# Antibody Fv edits against Legionella AlpA

The target was the prophage CP4-57 regulatory protein (AlpA) from Legionella.

Target sequence: MSELPILLYPKHVQKVLGVGPTKFYELAKLPDFPKPRNPLGKRPMYLRKEIEDWAINLDVNFNQGKNEVVHGEQ

Starting Fv, numbered sequentially along each chain: VH: EVQLEESGPELVKPGASVKISCKASGYVDDGYAMNWLRQKPGQGLEWIGWVVFDETAINEKFKDKATLTADTSSSIVYMHLSSLTSDDNAVYFCTRYIPRDRKSYWGEGTLLTVSS VL: DILMTQTPLSLPVSLGDQASISCRSSQSVELALGLTYLEWYLQKPGQSPTLLIYKASNRASGVPDRFSGSGSGTDFTLKISRVEAEDLGVYYCFQSAKEPRTFGAGTKLEVK

Predicted structure:
């Protein structure tokens, strides 16, 4: 079970994805990256499940191949 | 299991407006966009725009024709089309991609006929 | 706007043949992490389109392995290794890398 909260601020998303702020900004512009909501009115928050589902989906073809998941090269 | 139900076919007069709806079955308060597309008779597909939460994007070609809104409490997305002419005759589709399913979901399309 | 050019516009085949459809974009559809925002759809007569391939080469759920997508940058290909009757219809490529998102004009796959 993850100990992270259900809603994540951008810095927690960076930690979940293993990226720094610059790379996170690039990912957040991707057309299929989950959109944040603003439940507290001024800071965006992401749903952890959506971030995880997005990340898993990145390597579907690769995971269907014969090679081991090499992964961390997202 | 996600299904998209679009509102039924519309037969309207020139100059009228119409509001097409797309209801997602199941829970849909997520960060994945609902896209709207148009397909004129015998022609290809055109992207109109997307909506997610209260955020939208609209193809500049449609900025004066279409307005996208959402009612997240009911999982319904709307497209309002104004100042209709026969050039707007088409089937209008809603669609969204769900990453966990690796699948896109599509409405059956709403046929719009503007009679003159 | 990114122009998506499909060739051929009509592709007559015999069942069991390999089919190959080209899609070229006027600009790169590659974004961060080398992710390529190019999709392929099939629309059978009288039906809504269905997603075949996303991110240039990934098969959507339930899509048979006779379908494969390849390519990068601006040049993409959809291949069908053995065409079956259920594969007939119009194939569209689609880019979501830049707005407005745009489709190719379509390639009609039909029996000779």

All structures and binding outcomes here were computed, and none was measured experimentally.

## Heavy D29->N and heavy I98->L

Heavy D29->N with heavy I98->L had a positive predicted effect, and this mutant became the incumbent. Position 29, in CDR-H1, kept its backbone hydrogen bond to target R37, while position 98, in CDR-H3, made no stable contact either way. Heavy R100 lost its salt bridge to target D53. These contacts do not explain the gain, though shedding a negative charge near acidic target residues may have helped.

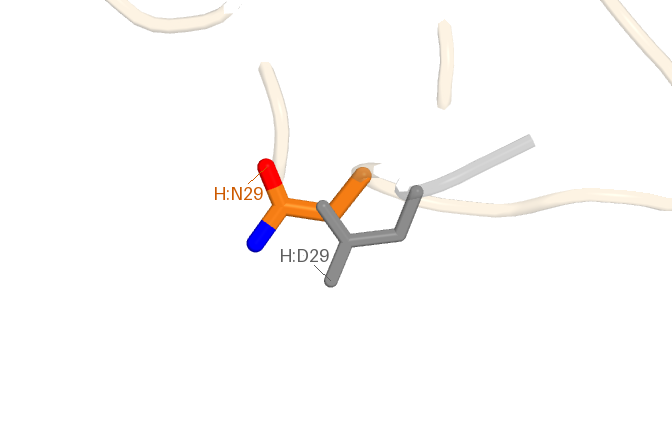
Heavy D29->N, with the old side chain gray and the new one orange; target residues, blue in close-ups, are too distant to appear here. Throughout, dashed lines are the polar contacts of just the one model drawn; the discussion ignores those that don't recur across predictions.

## Heavy D30->E and light Y37->N

For heavy D30->E with light Y37->N, the predicted effect was strongly negative. In CDR-L1, Y37 had packed against target L30, P31 and D32 and hydrogen-bonded to D32; the shorter asparagine only grazed P31 and D32. Heavy E30 made marginal contacts. Losing the ring probably mattered, but neither edit was isolated.

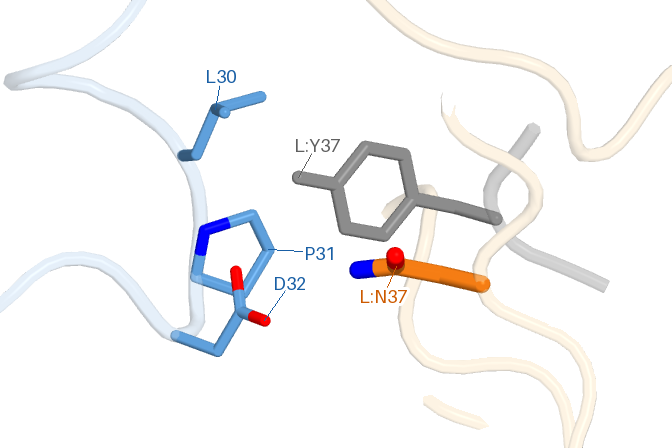
Light Y37->N with target L30, P31 and D32.

## Heavy N29->T and heavy F53->L

Pairing heavy N29->T with heavy F53->L gave a positive predicted effect and a new incumbent. T29 traded the backbone bond to target R37 for packing against target L47 and E50 and a hydrogen bond to E50, which suits a small, uncharged hydroxyl donor. In CDR-H2, L53 retained phenylalanine's contacts with target K35 and R37, but not P36. Either edit could have been responsible.

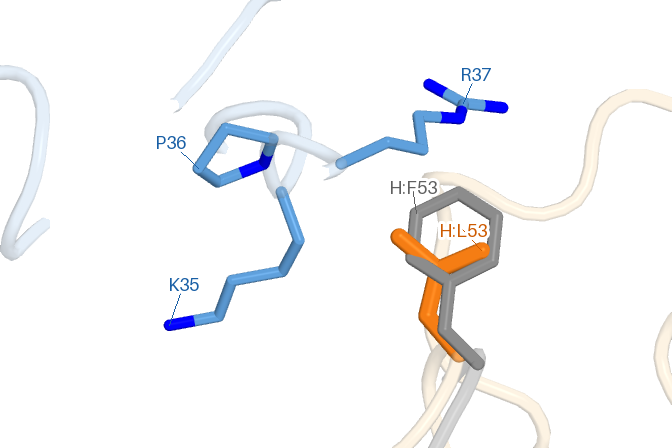
Heavy F53->L with target K35, P36 and R37.

## Heavy E55->D

Heavy E55->D was predicted to be neutral and was not kept. The shorter CDR-H2 acid gave up a salt bridge and scarcely reached target K35, suggesting that the bridge contributed little.

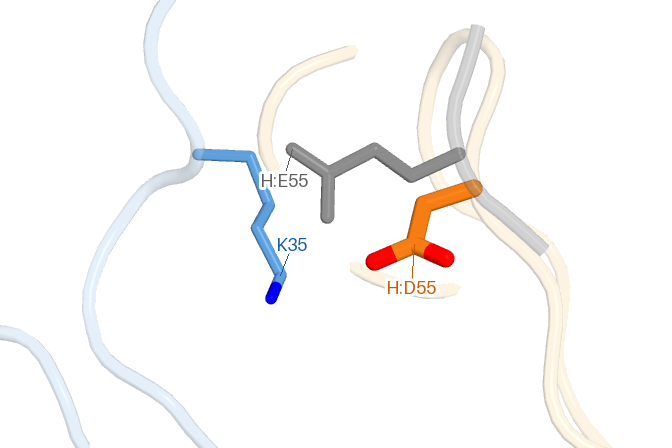
Heavy E55->D with target K35.

## Light A32->G

Light A32->G left the prediction essentially unchanged. This CDR-L1 alanine had only brushed target E26 and L30, and glycine still brushed L30, so there was apparently little to lose.

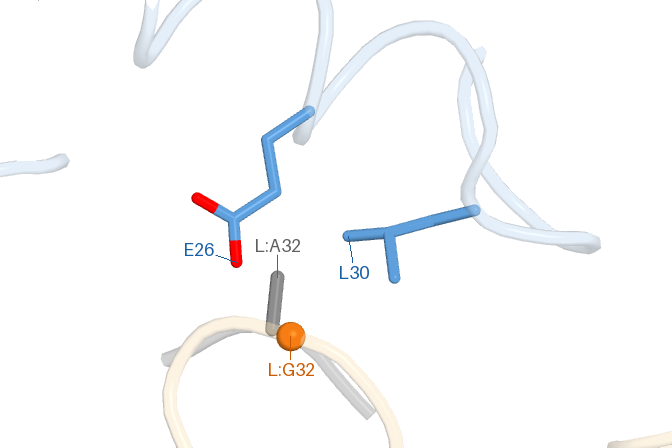
Light A32->G with target E26 and L30.

## Heavy Y97->V and light Y37->M

A large negative effect was predicted for heavy Y97->V with light Y37->M. In CDR-H3, valine lost tyrosine's hydrogen bond to target N57. Light M37 still packed against target P31 and D32, but lacked the L30 contact and the hydrogen bond to D32. A flexible nonpolar chain may be a poor substitute for a hydroxyl-bearing ring there.

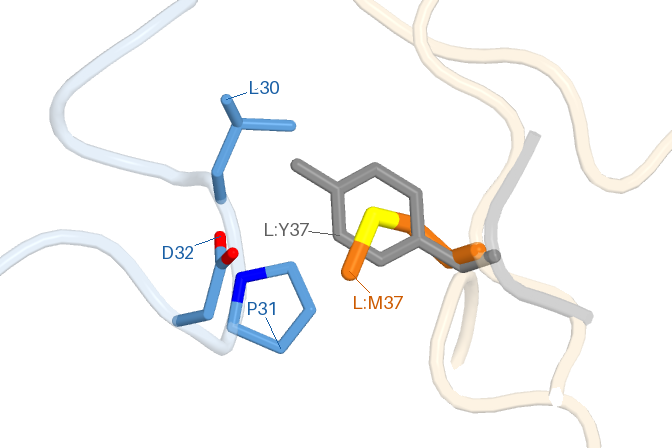
Light Y37->M with target L30, P31 and D32.

## Heavy Y32->L and heavy Y97->F

Together, heavy Y32->L and heavy Y97->F had no appreciable predicted effect, and the incumbent stood. L32, in CDR-H1, kept packing against target P34 but lost both the packing and the hydrogen bond with E50. F97 could not hydrogen-bond to target N57. Both hydroxyls seemed dispensable, which pointed toward light Y37 as a source of the preceding loss.

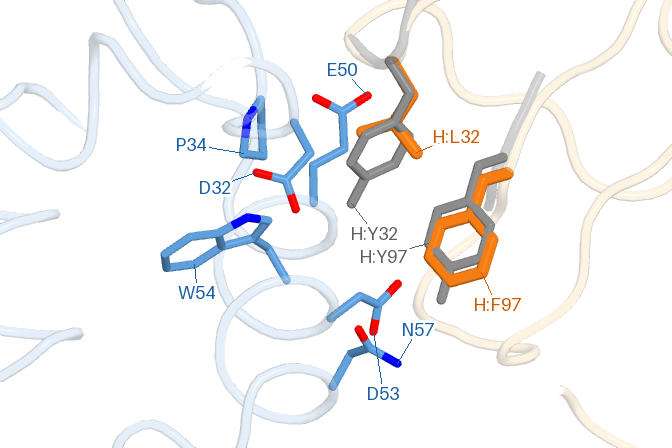
Heavy Y32->L and Y97->F with target D32, P34, E50, D53, W54 and N57.

## Light L31->R and light L35->N

The predicted effect of light L31->R with light L35->N was negative. These CDR-L1 leucines had covered target L30 and P31, and target L58, respectively. R31 kept L30 and bonded to the backbone of target K29, but P31 and L58 lost their leucine partners. Polar side chains probably suited this hydrophobic surface less well.

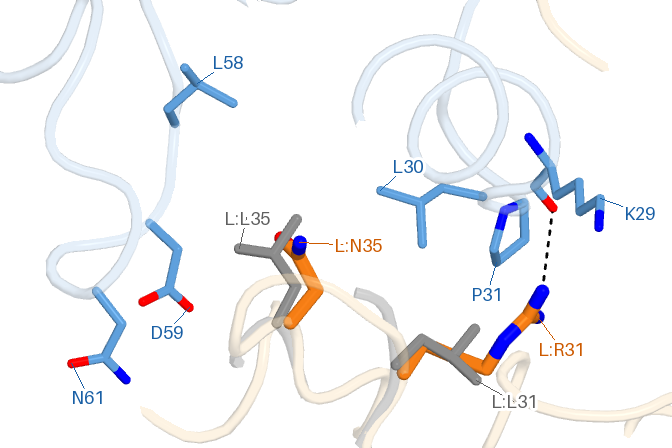
Light L31->R and L35->N with target K29, L30, P31, L58, D59 and N61.

## Heavy R102->T

Heavy R102->T came out neutral in the prediction. The CDR-H3 arginine had lightly touched target N57 and V60. Threonine packed against N57 while heavy Y97 lost its bond to that residue, possibly an even trade.

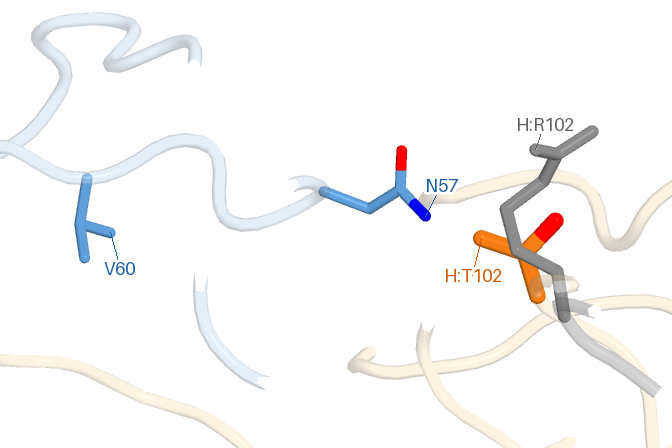
Heavy R102->T with target N57 and V60.

## Heavy G31->S and light A32->P

Combining heavy G31->S with light A32->P had a strongly negative predicted effect. In CDR-H1, G31 had used its backbone to bond with target E50 and the backbone of K35. Serine kept the K35 bond and hydrogen-bonded to target R37 and E50, while light P32 packed against target E26. However, the pose shifted, and heavy D30 and Y32 lost their bonds to E50. Crowding by serine or stiffening by proline could have caused this.

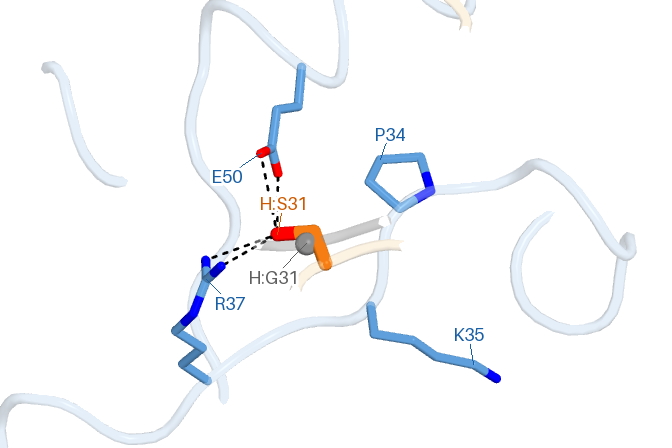
Heavy G31->S with target P34, K35, R37 and E50.

## Light S96->H

With light S96->H, the prediction hardly moved. Both CDR-L3 side chains only skimmed target P31, consistent with a peripheral position.

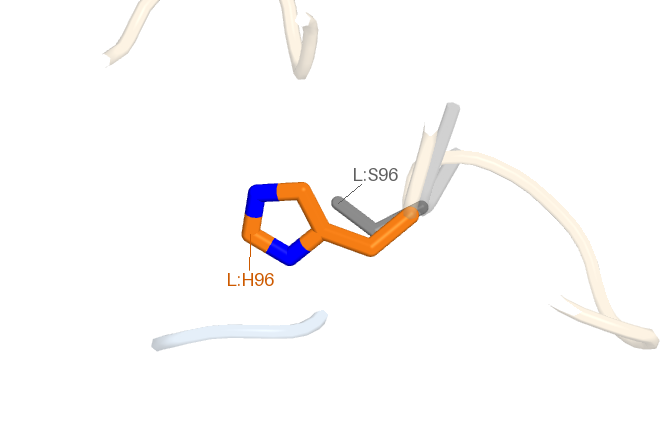
Light S96->H, with no target residue near enough to be drawn.

## Heavy G31->Y and heavy P99->N

Heavy G31->Y with heavy P99->N was strongly negative in its predicted effect. Y31 packed against target K35 and R37 but lost both of glycine's backbone bonds, and the pose moved. In CDR-H3, N99 preserved proline's packing against target D53 and W54 and its backbone bond to N57, adding a bond to the target D32 backbone. Bulk at position 31 was therefore the likelier cause.

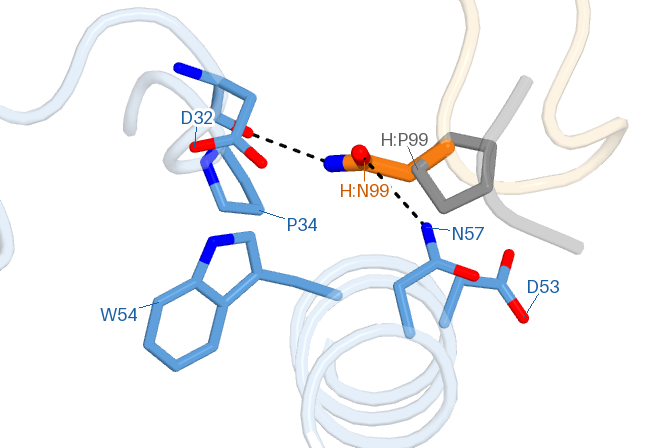
Heavy P99->N with target D32, P34, D53, W54 and N57.

## Heavy G31->M and light Y37->H

The mutant carrying heavy G31->M and light Y37->H showed a large negative predicted effect. It could not be placed reliably on the target, so its contacts could not be read. It had altered both the glycine beside target K35 and E50 and the tyrosine over target L30, P31 and D32.

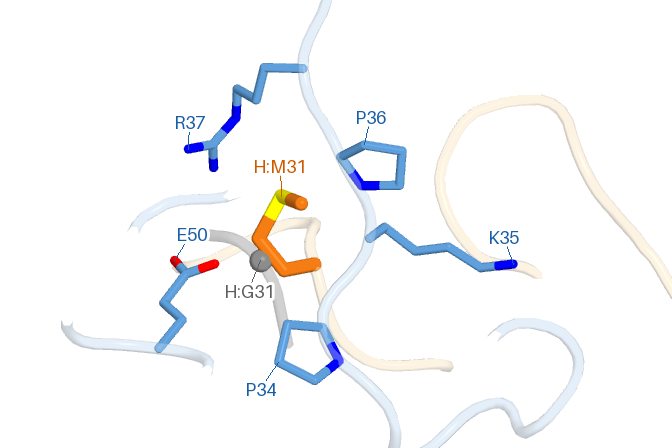
Heavy G31->M with target P34, K35, P36, R37 and E50.

## Heavy T29->D and heavy L53->R

For heavy T29->D with heavy L53->R, the prediction was sharply negative. D29 gained a salt bridge to target K49, but lost threonine's hydrogen bond and placed its charge near target E50 and D53. R53 bonded to the backbone of target K35 and P36, but lay against the positive R37. Repulsion at either site may have outweighed the new bonds.

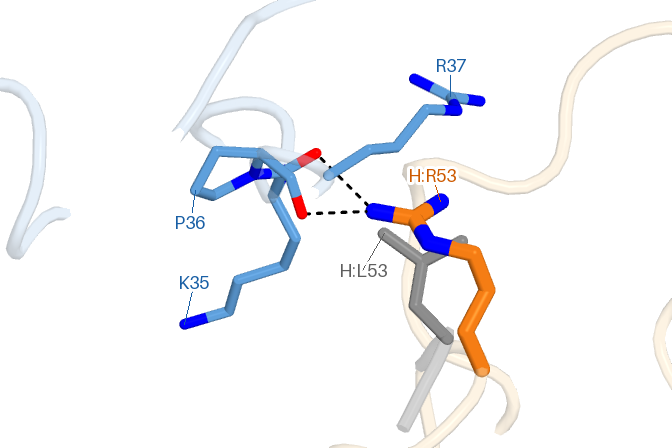
Heavy L53->R with target K35, P36 and R37.

## Light L31->N and light L33->F

Light L31->N with light L33->F produced a large negative predicted effect. N31 lost leucine's packing against target L30 and P31, barely reaching L30. F33, also in CDR-L1, kept target L27 and exchanged K23 for E26. The result again suggested a need for nonpolar cover at position 31, although the bulkier ring may have contributed.

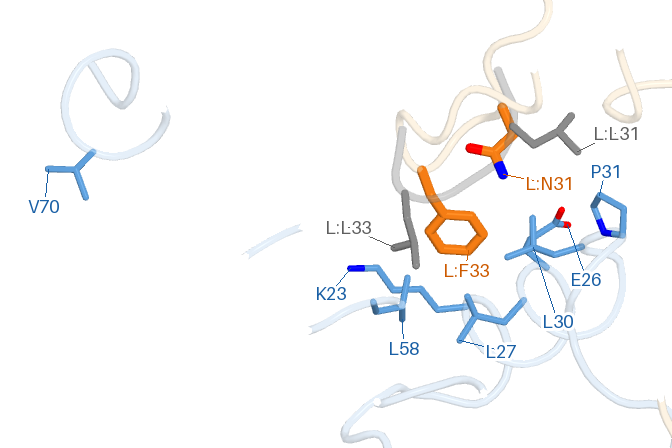
Light L31->N and L33->F with target K23, E26, L27, L30, P31, L58 and V70.

## Heavy A33->K

Heavy A33->K had a positive predicted effect and joined the incumbent. The CDR-H1 alanine had made no stable contact, whereas lysine was long enough to donate a hydrogen bond to the backbone of target P31. Light L35 also gained packing against target F62, and light N58 a bond to target D59, while heavy Y97 lost its bond to N57. The benefit may thus have been partly indirect.

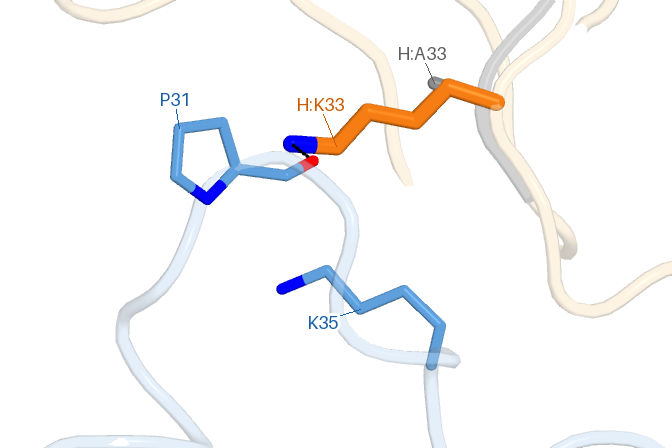
Heavy A33->K with target P31 and K35.

## Light Y54->I

No clear effect was predicted for light Y54->I, which was not retained. This framework tyrosine had grazed target N57 and L58, and isoleucine made no stable contact. Light N58 lost its bonds to target D59 and V60, apparently at little cost.

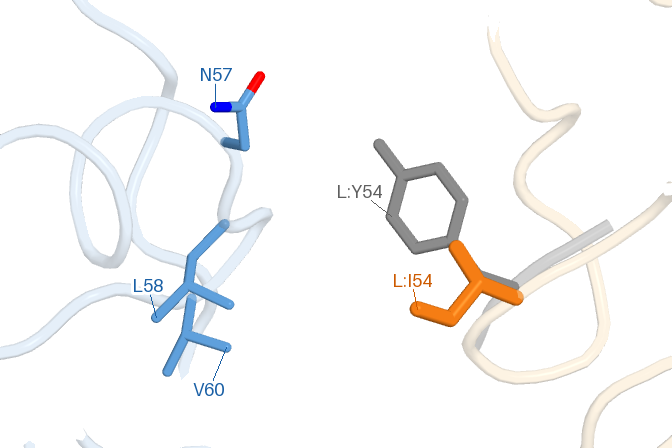
Light Y54->I with target N57, L58 and V60.

## Heavy G31->M and light S96->M

The predicted effect of heavy G31->M with light S96->M was strongly negative. Light M96 added packing against target P31. Heavy M31 kept the backbone bond to target K35 and packed against K35, R37 and E50, but lost its backbone bond to E50, as did heavy D30. Since light position 96 had tolerated histidine, crowding at heavy position 31 was the likelier explanation.

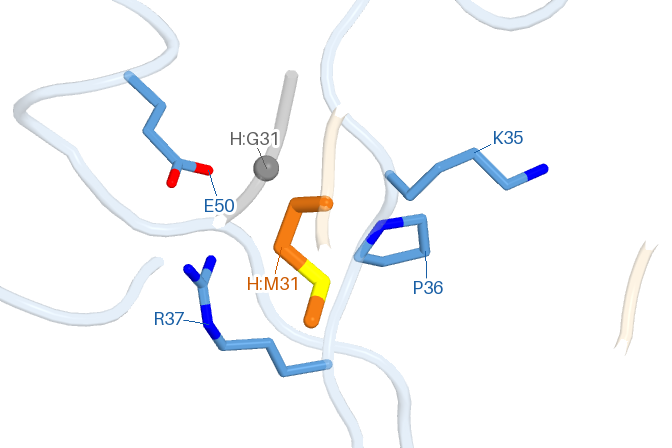
Heavy G31->M with target K35, P36, R37 and E50.

## The best design and what the target favors

The best design carried heavy D29->T, A33->K, F53->L and I98->L, with the light chain unchanged. Its interface was confidently modelled, and its predicted binding was far better than that of the starting Fv.

Final sequence: VH: EVQLEESGPELVKPGASVKISCKASGYVTDGYKMNWLRQKPGQGLEWIGWVVLDETAINEKFKDKATLTADTSSSIVYMHLSSLTSDDNAVYFCTRYLPRDRKSYWGEGTLLTVSS VL: DILMTQTPLSLPVSLGDQASISCRSSQSVELALGLTYLEWYLQKPGQSPTLLIYKASNRASGVPDRFSGSGSGTDFTLKISRVEAEDLGVYYCFQSAKEPRTFGAGTKLEVK

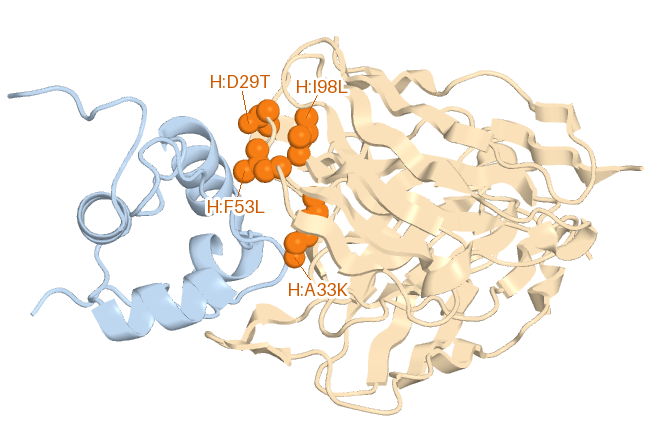
The final complex, with the target pale blue, the binder pale orange and side chains differing from the start as orange spheres.

The predictions favored a close fit of CDR-H1 against target K35 and E50, with glycine at heavy 31 leaving room for backbone hydrogen bonds. They favored uncharged threonine at heavy 29 beside target E50, lysine at heavy 33 reaching the target P31 backbone, and leucine at heavy 53 against target K35 and R37. On the light chain, they favored tyrosine at 37 over target L30, P31 and D32, and leucines at 31, 33 and 35 covering target L27, L30, P31, L58 and F62.

The changes to avoid, on these predictions, were any side chain at heavy 31, replacement of light Y37, polar residues on the hydrophobic patch, and like charges beside target E50 or R37. These came from paired edits, so the individual assignments remain inferences.